The target is an ETC complex I subunit region from Platyhelminthes: MQAFKKILKALYNRILKVVALMPEEAAYRKHTTAVVQSRLQAVSTIQDINKLEEAIDCGQIEEVIVQAQREYDLARSMLKYKPWEPLIEVAPPKQWKWPI

The starting nanobody, numbered sequentially along its chain, is: DVQLVESGGGLVQPGGSLRLSCAASGRTSSDYATGWFRQAPGKEREFVVAILDDIPMYDAVSLEGRFTISRDNAKNTVYLQINSLRPEDTAVYYCASDLEDGGDFVDDEKVYAYWGQGTLVTVSS

Computed backbone of the complex, before any changes:
């Protein structure tokens, strides 16, 4: 528990760096940046762990760290997969596909 | 004072694997962060991966799962497994330890207190 501030700050900063590589208009980038910046401020200013857990409102600090790690993994996956880019729709002839 | 010794570098063929070790001796901080950086010939040193406690902090995109970091707390050693080695992985690999207070960016080499001397990885056929 003594290192929770450094762990959370490191994870949140990594998330911010990953989402900053996404287009500025991507909804995920905008939402994630806002949430992570708010939580970074809370981690930086709140010393009492119980009050910090209340301010983040996502369970115990250990659960918050796991959630941050999962969010970091998701952000990296989204950067690789790039779901914000339009699909290039090249339909082969006679392809069966669901109505567009 | 902390001393870091990297080992495990060497000459390897493309597609091969290496496991680098970063053994720490002396007194370490309780938050126990370790980062790996590399410097290819004629290039600036670049961040590879870090581990903070037991949580890996990979580079965002460029290493795509070929690098795996782990820690053995009993041996006070951090490992970097490098798979599917490519010629562009040729570099001197450095480990760095112990983020300073206020060092929130694990990929910023200036925030690490201790550094090893490096281990050379050469990838050639």
């Amino acid at each position: 528990m003594q290192a929770f501030k450094k762990i959370l700050k490191a994870l949140y900063n990594r998330i911010l760096k990953v989402v900053a590589l996404m287009p500025e208009e991507a909804a995920y980038r905008k939402h994630t940046t806002a949430v992570v910046q708010s939580r970074l401020q809370a981690v930086s200013t709140i010393q009492d762990i119980n009050k910090l857990e209340e301010a983040i409102d996502c369970g115990q600090i250990e659960e918050v760290i796991v959630q941050a790690q999962r969010e970091y993994d998701l952000a990296r996956s989204m950067l690789k997969y790039k779901p914000w880019e339009p699909l290039i729709e090249v339909a082969p002839p006679k392809q069966w596909k669901w109505p567009i | 004072d902390v001393q870091l010794v990297e080992s495990g570098g060497g000459l390897v063929q493309p597609g091969g694997s290496l496991r680098l070790s970063c053994a720490a001796s002396g007194r370490t901080s309780s938050d126990y962060a370790t980062g790996w950086f590399r410097q290819a010939p004629g290039k600036e040193r670049e961040f590879v991966v870090a581990i903070l406690d037991d949580i890996p902090m990979y580079d965002a995109v460029s290493l795509e799962g070929r690098f795996t970091i782990s820690r053995d707390n009993a041996k006070n050693t951090v490992y970097l497994q490098i798979n599917s080695l490519r010629p562009e992985d040729t570099a001197v690999y450095y480990c760095a330890s112990d983020l300073e207070d206020g060092g929130d960016f694990v990929d910023d080499e200036k925030v690490y207190a201790y550094w090893g001397q490096g281990t050379l990885v050469t990838v050639s056929s």

All structures and binding outcomes here are computational predictions, and none has been measured.

The first mutant carries Pro56→Arg in CDR2 with Asp104→Tyr and Phe105→Asp in CDR3, and is predicted to be beneficial. Tyr104 lies against target Lys9, Ala10 and Asn13, where aspartate touched Lys9 and made a backbone hydrogen bond to Asn13. Asp105 replaces phenylalanine's packing on target Asn13 with a hydrogen bond and a salt bridge to Lys17, plausibly suiting this basic helix. Position 56 only grazes target Tyr72 either way. This becomes the parent sequence.

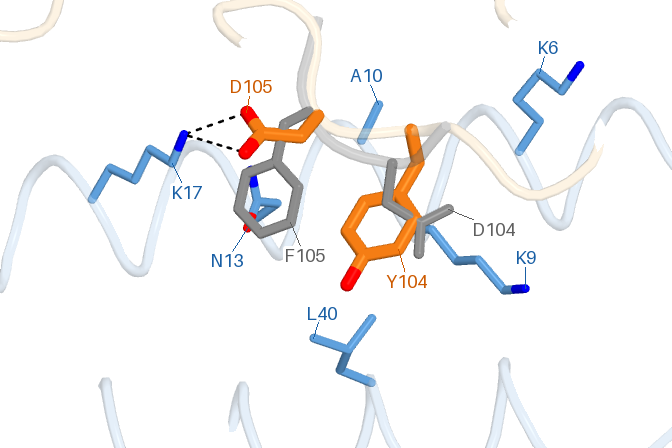
Asp104→Tyr and Phe105→Asp near target Lys9, Asn13 and Lys17, with old side chains gray, new ones orange and target residues blue. Each close-up shows one of several predicted models, with close polar atoms joined by dashes; only those that persist from model to model count as bonds in the text.

Tyr32→Arg and Ala33→Thr in CDR1, Tyr58→Val in CDR2 and Leu99→Arg in CDR3 are together expected to enhance affinity. Val58 rests on target Arg14 and Tyr72, giving up backbone hydrogen bonds to both and contact with Arg76. Arg32 has no steady contact, while Thr33 and Arg99 just brush target Lys6. The gain may come from a shifted pose, which brings binder Leu52 onto target Ala10 and Leu11. All four mutations join the parent sequence.

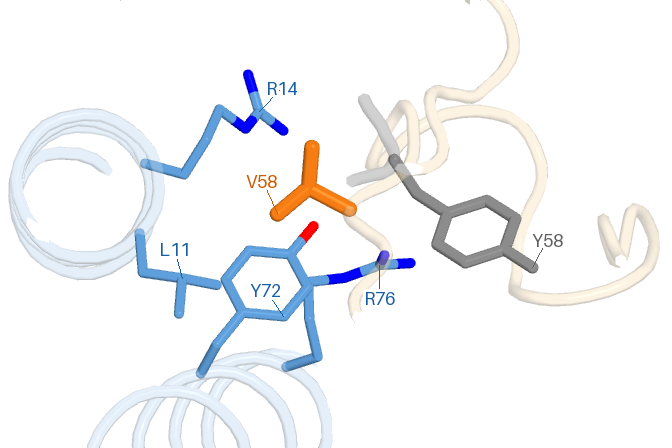
Tyr58→Val beside target Arg14, Tyr72 and Arg76.

Combining Arg32→Tyr, Arg56→Pro, Val58→Pro and Tyr104→Asp is predicted to be strongly deleterious, and no reliable binding mode emerges. The mutant replaces Arg56, which lay against target Ile65 and Gln69, and removes the ring covering target Lys9, Ala10 and Asn13. Proline at 58 may also constrain the CDR2 backbone. The parent sequence is kept.

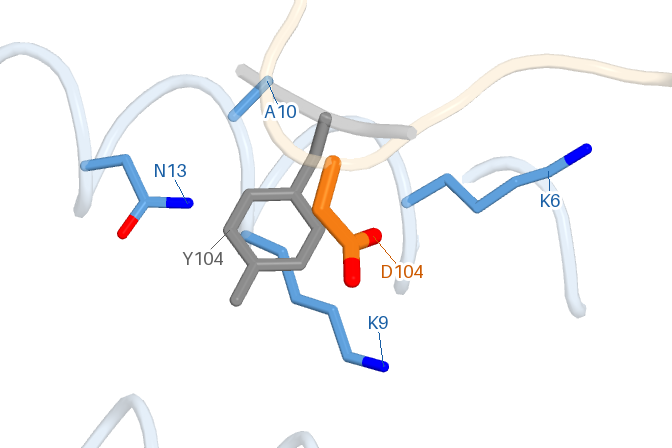
Tyr104→Asp with target Lys6, Lys9, Ala10 and Asn13.

Asp31→Met in CDR1 with Asp105→Glu and Asp107→Glu is predicted to be very damaging, leaving the docking uncertain. Asp31 only skims the target, but CDR3's Asp107 forms salt bridges with target Arg14 and Lys17, the latter shared with Asp105. Glutamate keeps the charge and adds a methylene, so reach may matter here. None of the three is retained.

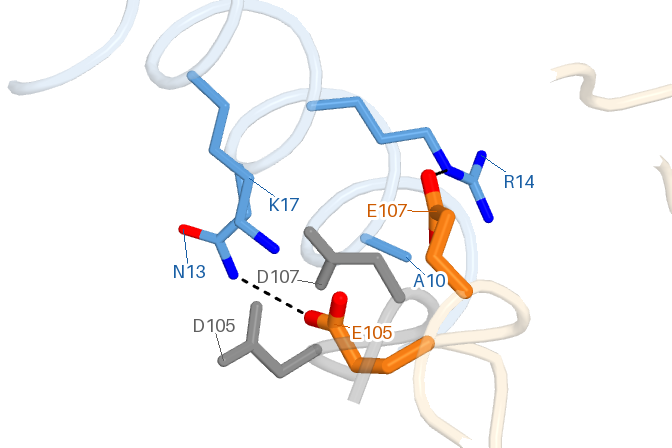
Asp105→Glu and Asp107→Glu near target Asn13, Arg14 and Lys17.

A large drop in affinity is expected from Val58→Lys with Tyr104→Asp, and the mutant is dropped. It has no dependable pose. Lysine would put a positive charge where valine touches target Arg14, and aspartate would offer less surface to target Lys9 and Ala10 than tyrosine does.

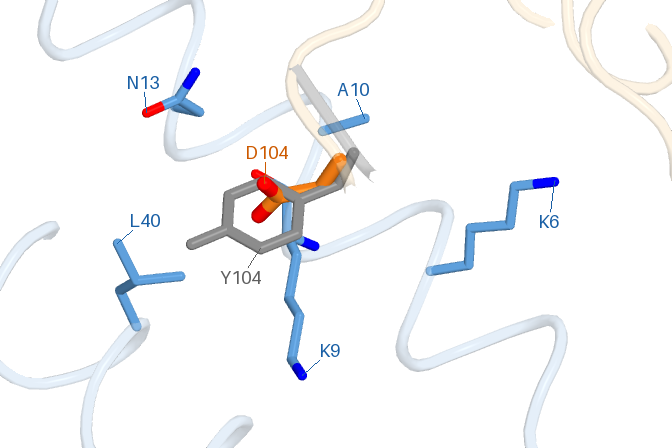
Tyr104→Asp overlaid on the parent pose, near target Lys9, Ala10 and Asn13.

Asp53→Trp in CDR2 plus Tyr104→His is predicted to be deleterious. Tryptophan keeps the contact with target Ile7 and adds Ala3, whereas histidine holds target Lys9 and Ala10 but loses Asn13. Backbone hydrogen bonds to target Lys6 appear, yet binder Leu52, Arg56 and Met57 lose contacts with target Leu11, Ile65 and Gln69, respectively. These losses seem to outweigh the gains, and the parent sequence stands.

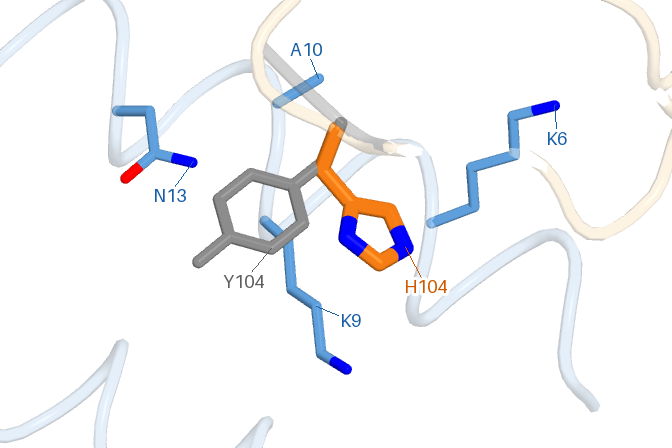
Tyr104→His beside target Lys9, Ala10 and Asn13.

Pairing Asp59→Asn in CDR2 with Asp105→Glu is expected to reduce affinity sharply. In the parent sequence, Asp59 hydrogen-bonds to target Arg14 and Tyr72 and forms a salt bridge with Arg76. Asparagine has a similar shape but lacks the charge for that bridge, though the longer acid at 105 could also be responsible. The mutant docks unreliably and is set aside.

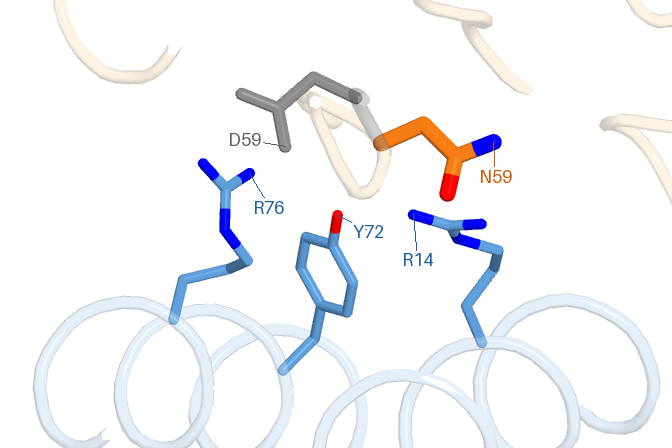
Asp59→Asn on the parent pose, with target Arg14, Tyr72 and Arg76.

The mutant with Thr33→Leu, Arg99→Lys and Asp105→Ile is predicted to be highly damaging and yields no credible complex. Thr33 and Arg99 are marginal contacts of target Lys6. The likelier cost is at 105, where isoleucine can neither hydrogen-bond to target Asn13 through its side chain nor pair with Lys17. Nothing is carried forward.

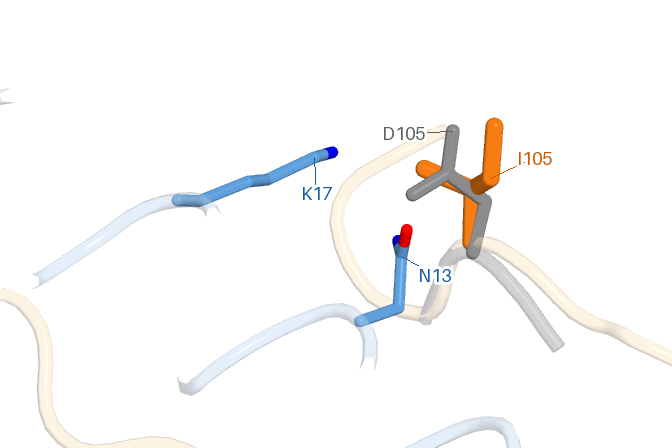
Asp105→Ile superposed on the parent pose, by target Asn13 and Lys17.

Thr33→Ser with the CDR3 mutations Gly103→Asp, Tyr104→Leu and Val106→Phe is predicted to be severely deleterious, with no clear pose. Gly103 and Val106 lightly touch target Lys6 and Ala10, respectively. Larger residues on both sides of the altered position 104 may crowd the helix or reshape the loop. The parent sequence is unchanged.

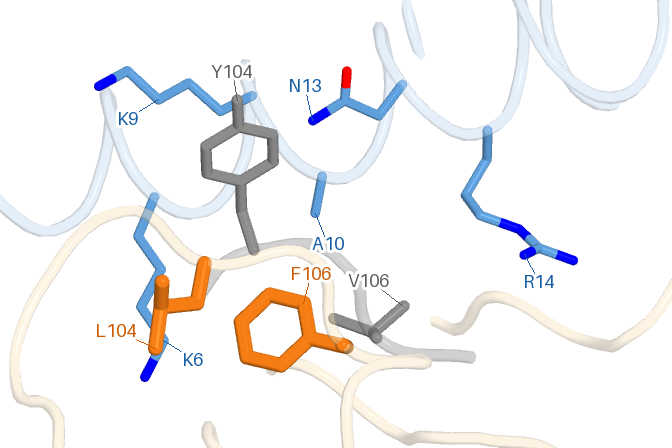
Tyr104→Leu and Val106→Phe near target Lys9, Ala10, Asn13 and Arg14.

Affinity is expected to fall steeply with Leu52→Asn in CDR2 and Asp107→Leu. The mutant puts a polar amide where leucine meets the nonpolar target residues Ile7, Ala10 and Leu11, and a hydrocarbon where aspartate pairs with target Arg14 and Lys17. Either mismatch could explain why its pose is unresolved, and neither mutation is kept.

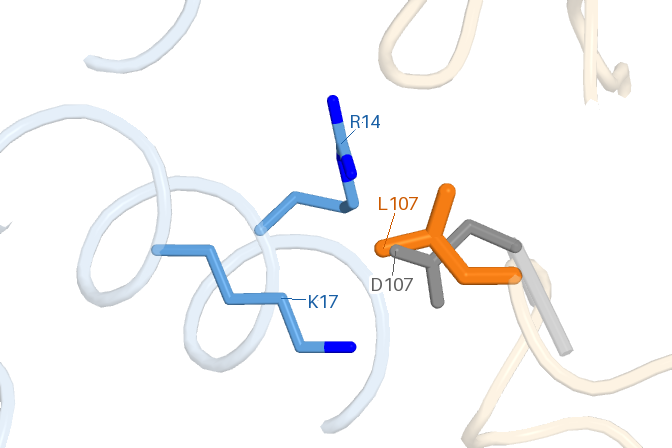
Asp107→Leu placed on the parent pose, facing target Arg14 and Lys17.

Two CDR2 mutations, Met57→Phe and Asp59→Gln, are predicted to be very damaging together, and the binder cannot be placed with confidence. Met57 makes a backbone hydrogen bond to target Gln69, which a rigid ring might disturb, and glutamine cannot form a salt bridge with target Arg76. Both are discarded.

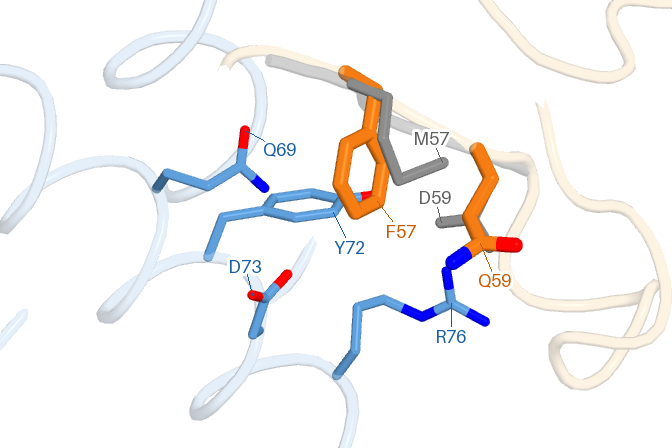
Met57→Phe and Asp59→Gln on the parent pose, near target Gln69, Tyr72 and Arg76.

Leu52→Tyr, Tyr104→Lys and Asp107→Trp are jointly expected to reduce affinity greatly, with no trustworthy pose. Tyrosine may be too large for leucine's place on target Ile7, Ala10 and Leu11. Lys104 would bring like charge toward target Lys9, and tryptophan forfeits the salt bridges at 107. The parent sequence remains.

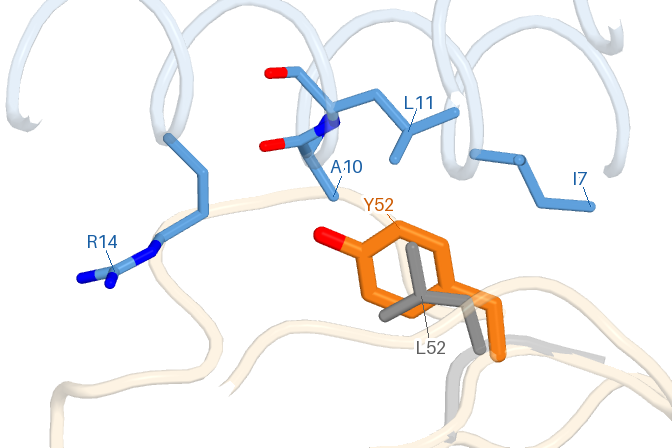
Leu52→Tyr overlaid on the parent pose, against target Ile7, Ala10 and Leu11.

The combination of Arg56→Met, Asp59→Trp, Asp105→Trp and Asp107→Thr is predicted to be strongly deleterious and is not adopted. Methionine could plausibly still lie against target Ile65, as arginine does. The other mutations remove the acids paired with target Arg14, Lys17 and Arg76, which probably explains the lack of a settled pose.

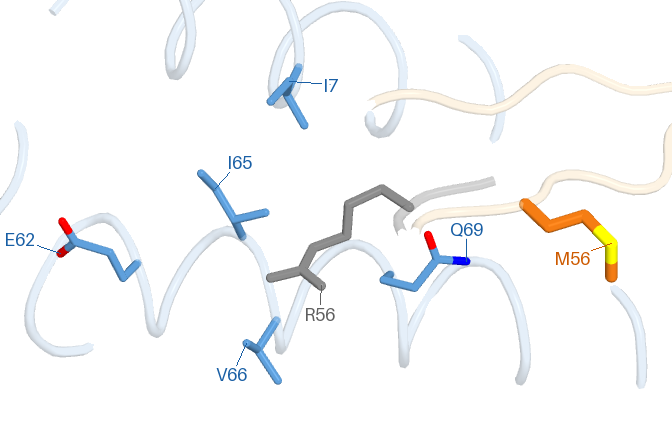
Arg56→Met on the parent pose, near target Ile65 and Gln69.

Val58→Tyr, Tyr104→Asp and Asp105→Phe, all returns to starting residues, are predicted to be highly damaging as a set. Tyr58 gains a backbone hydrogen bond to target Arg14, but Asp104 touches only target Lys9, and Phe105 leans on target Asn13 without the former hydrogen bond or the salt bridge to Lys17. Binder Leu52 also leaves target Ala10 and Leu11. A poorer CDR3 fit is a likely cause, and the parent sequence is retained.

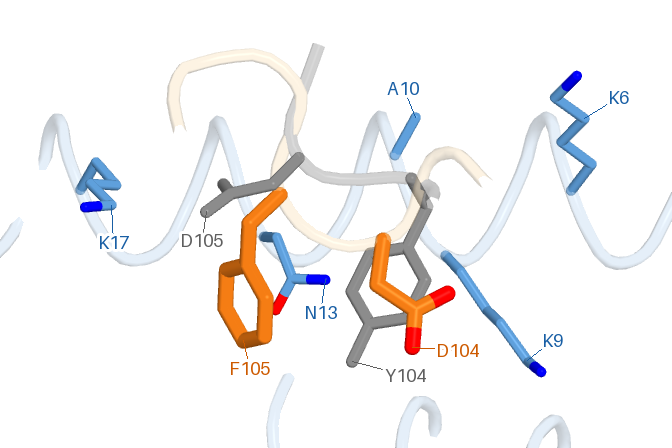
Tyr104→Asp and Asp105→Phe beside target Lys9, Asn13 and Lys17.

A much lower affinity is expected for Asp105→Asn with Asp107→Tyr, which gives no convincing pose and is passed over. Both new side chains can hydrogen-bond, but neither is charged. Polarity alone apparently cannot replace this pair of acids opposite target Arg14 and Lys17.

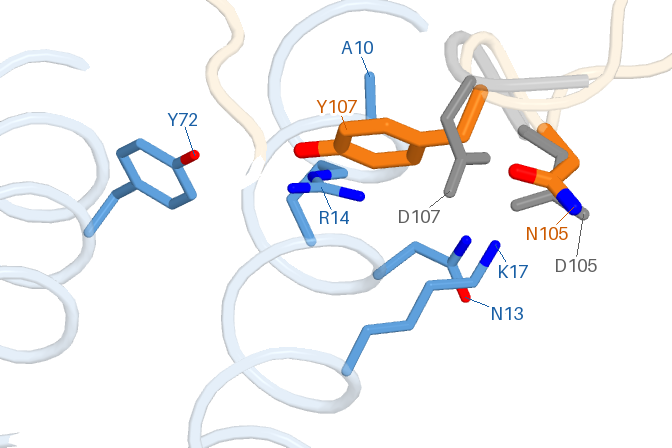
Asp105→Asn and Asp107→Tyr superposed on the parent pose, near target Asn13, Arg14 and Lys17.

Asp31→Ala, Leu52→Arg, Val58→Arg and Tyr104→Phe together are predicted to be severely deleterious, with docking uncertain. Phenylalanine preserves the ring at 104, so suspicion falls more on the arginines. One would carry charge onto the nonpolar patch at target Ile7 and Leu11, and the other toward target Arg14. The mutant is not kept.

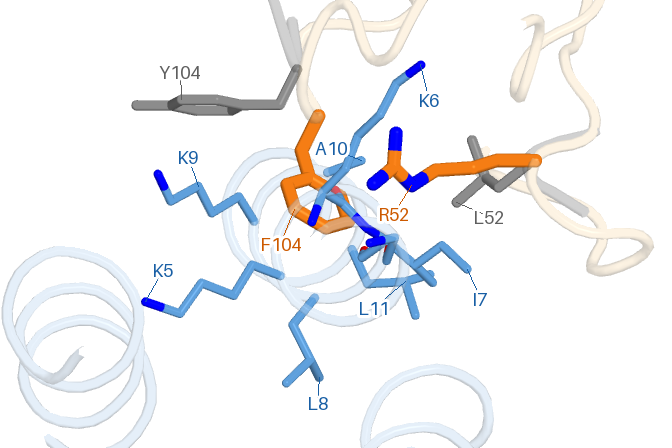
Leu52→Arg and Tyr104→Phe on the parent pose, with target Ile7, Lys9, Ala10 and Leu11.

Introducing Asp31→Trp, Thr33→Glu, Arg56→Tyr and Asp59→Trp is expected to reduce affinity markedly, and no pose is well supported. Three bulky rings enter CDR1 and CDR2, one replacing arginine against target Ile65 and Gln69, another removing the salt bridge to target Arg76. Crowding and lost charge pairing may both contribute. The parent sequence carries on.

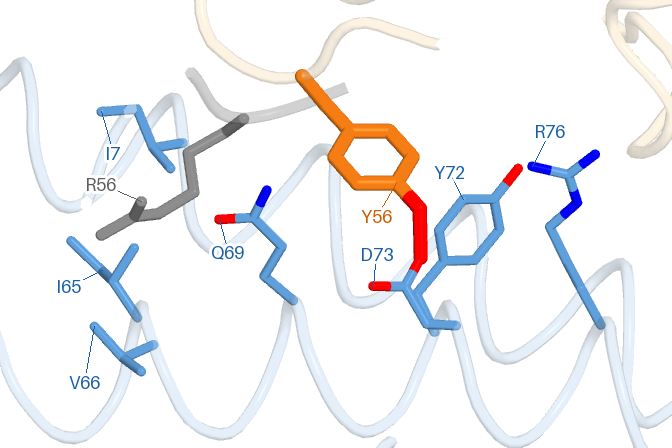
Arg56→Tyr near target Ile65, Gln69 and Tyr72.

Val58→Tyr with Tyr104→Thr is predicted to be advantageous. Where valine only packed, Tyr58 makes backbone hydrogen bonds to target Arg14 and Tyr72 and reaches Arg76. Thr104 keeps target Lys9 and Ala10, adds Lys6 and hydrogen-bonds to Asn13, perhaps because it offers both a methyl and a hydroxyl in little space. The pose shifts, with binder Leu52 moving from target Ala10 and Leu11 to Lys6 while binder Ile55 takes up Leu11. Both mutations are kept, and their separate effects are unknown.

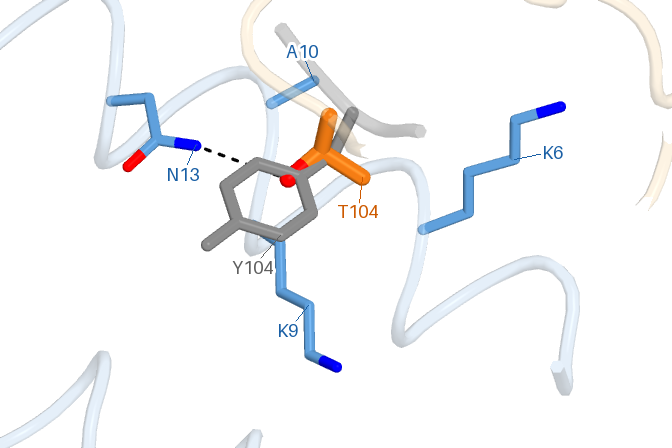
Tyr104→Thr with target Lys6, Lys9, Ala10 and Asn13.

This mutant is the best design overall, with a confidently modelled interface and a predicted affinity far above the start. It carries Tyr32→Arg, Ala33→Thr, Pro56→Arg, Leu99→Arg, Asp104→Thr and Phe105→Asp: DVQLVESGGGLVQPGGSLRLSCAASGRTSSDRTTGWFRQAPGKEREFVVAILDDIRMYDAVSLEGRFTISRDNAKNTVYLQINSLRPEDTAVYYCASDREDGGTDVDDEKVYAYWGQGTLVTVSS

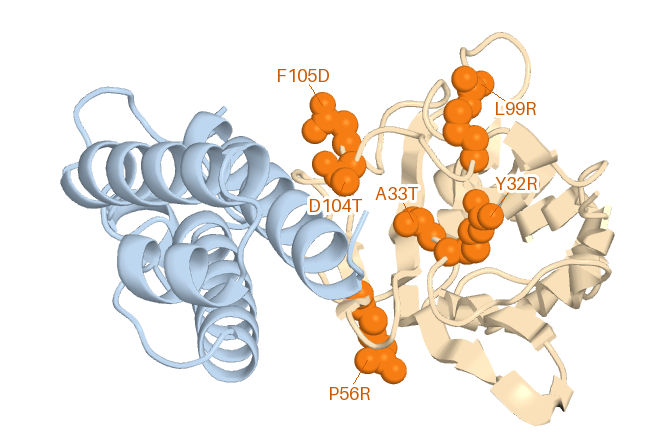
The whole final complex, with the target pale blue, the binder pale orange and side chains that differ from the start as orange spheres.

The predictions favor a binder that meets this target's basic helices with short acids. Binder Asp107 pairs with target Arg14 and Lys17, Asp98 with target Lys6, and Asp105 hydrogen-bonds to target Asn13. Every mutant that replaces Asp59, Asp105 or Asp107 is predicted to be much worse, although each has other mutations too, and Asp59 is no longer a main contact in the final pose.

Nonpolar side chains suit the ground between the charges: binder Leu52, Ile55 and Met57 cover target Ile7, Leu11 and Ala10, and framework Ala60 and Leu63 meet target Val18 and Leu79. Position 104 appears to need a residue that touches target Lys9, Ala10 and Asn13 together, as threonine and tyrosine do, and position 58 accepts tyrosine or valine against target Arg14 and Tyr72. The predictions argue against lengthening or neutralizing the CDR3 aspartates at 105 and 107, placing positive charge at 58, putting polar or bulky residues at 52, and returning to aspartate at 104.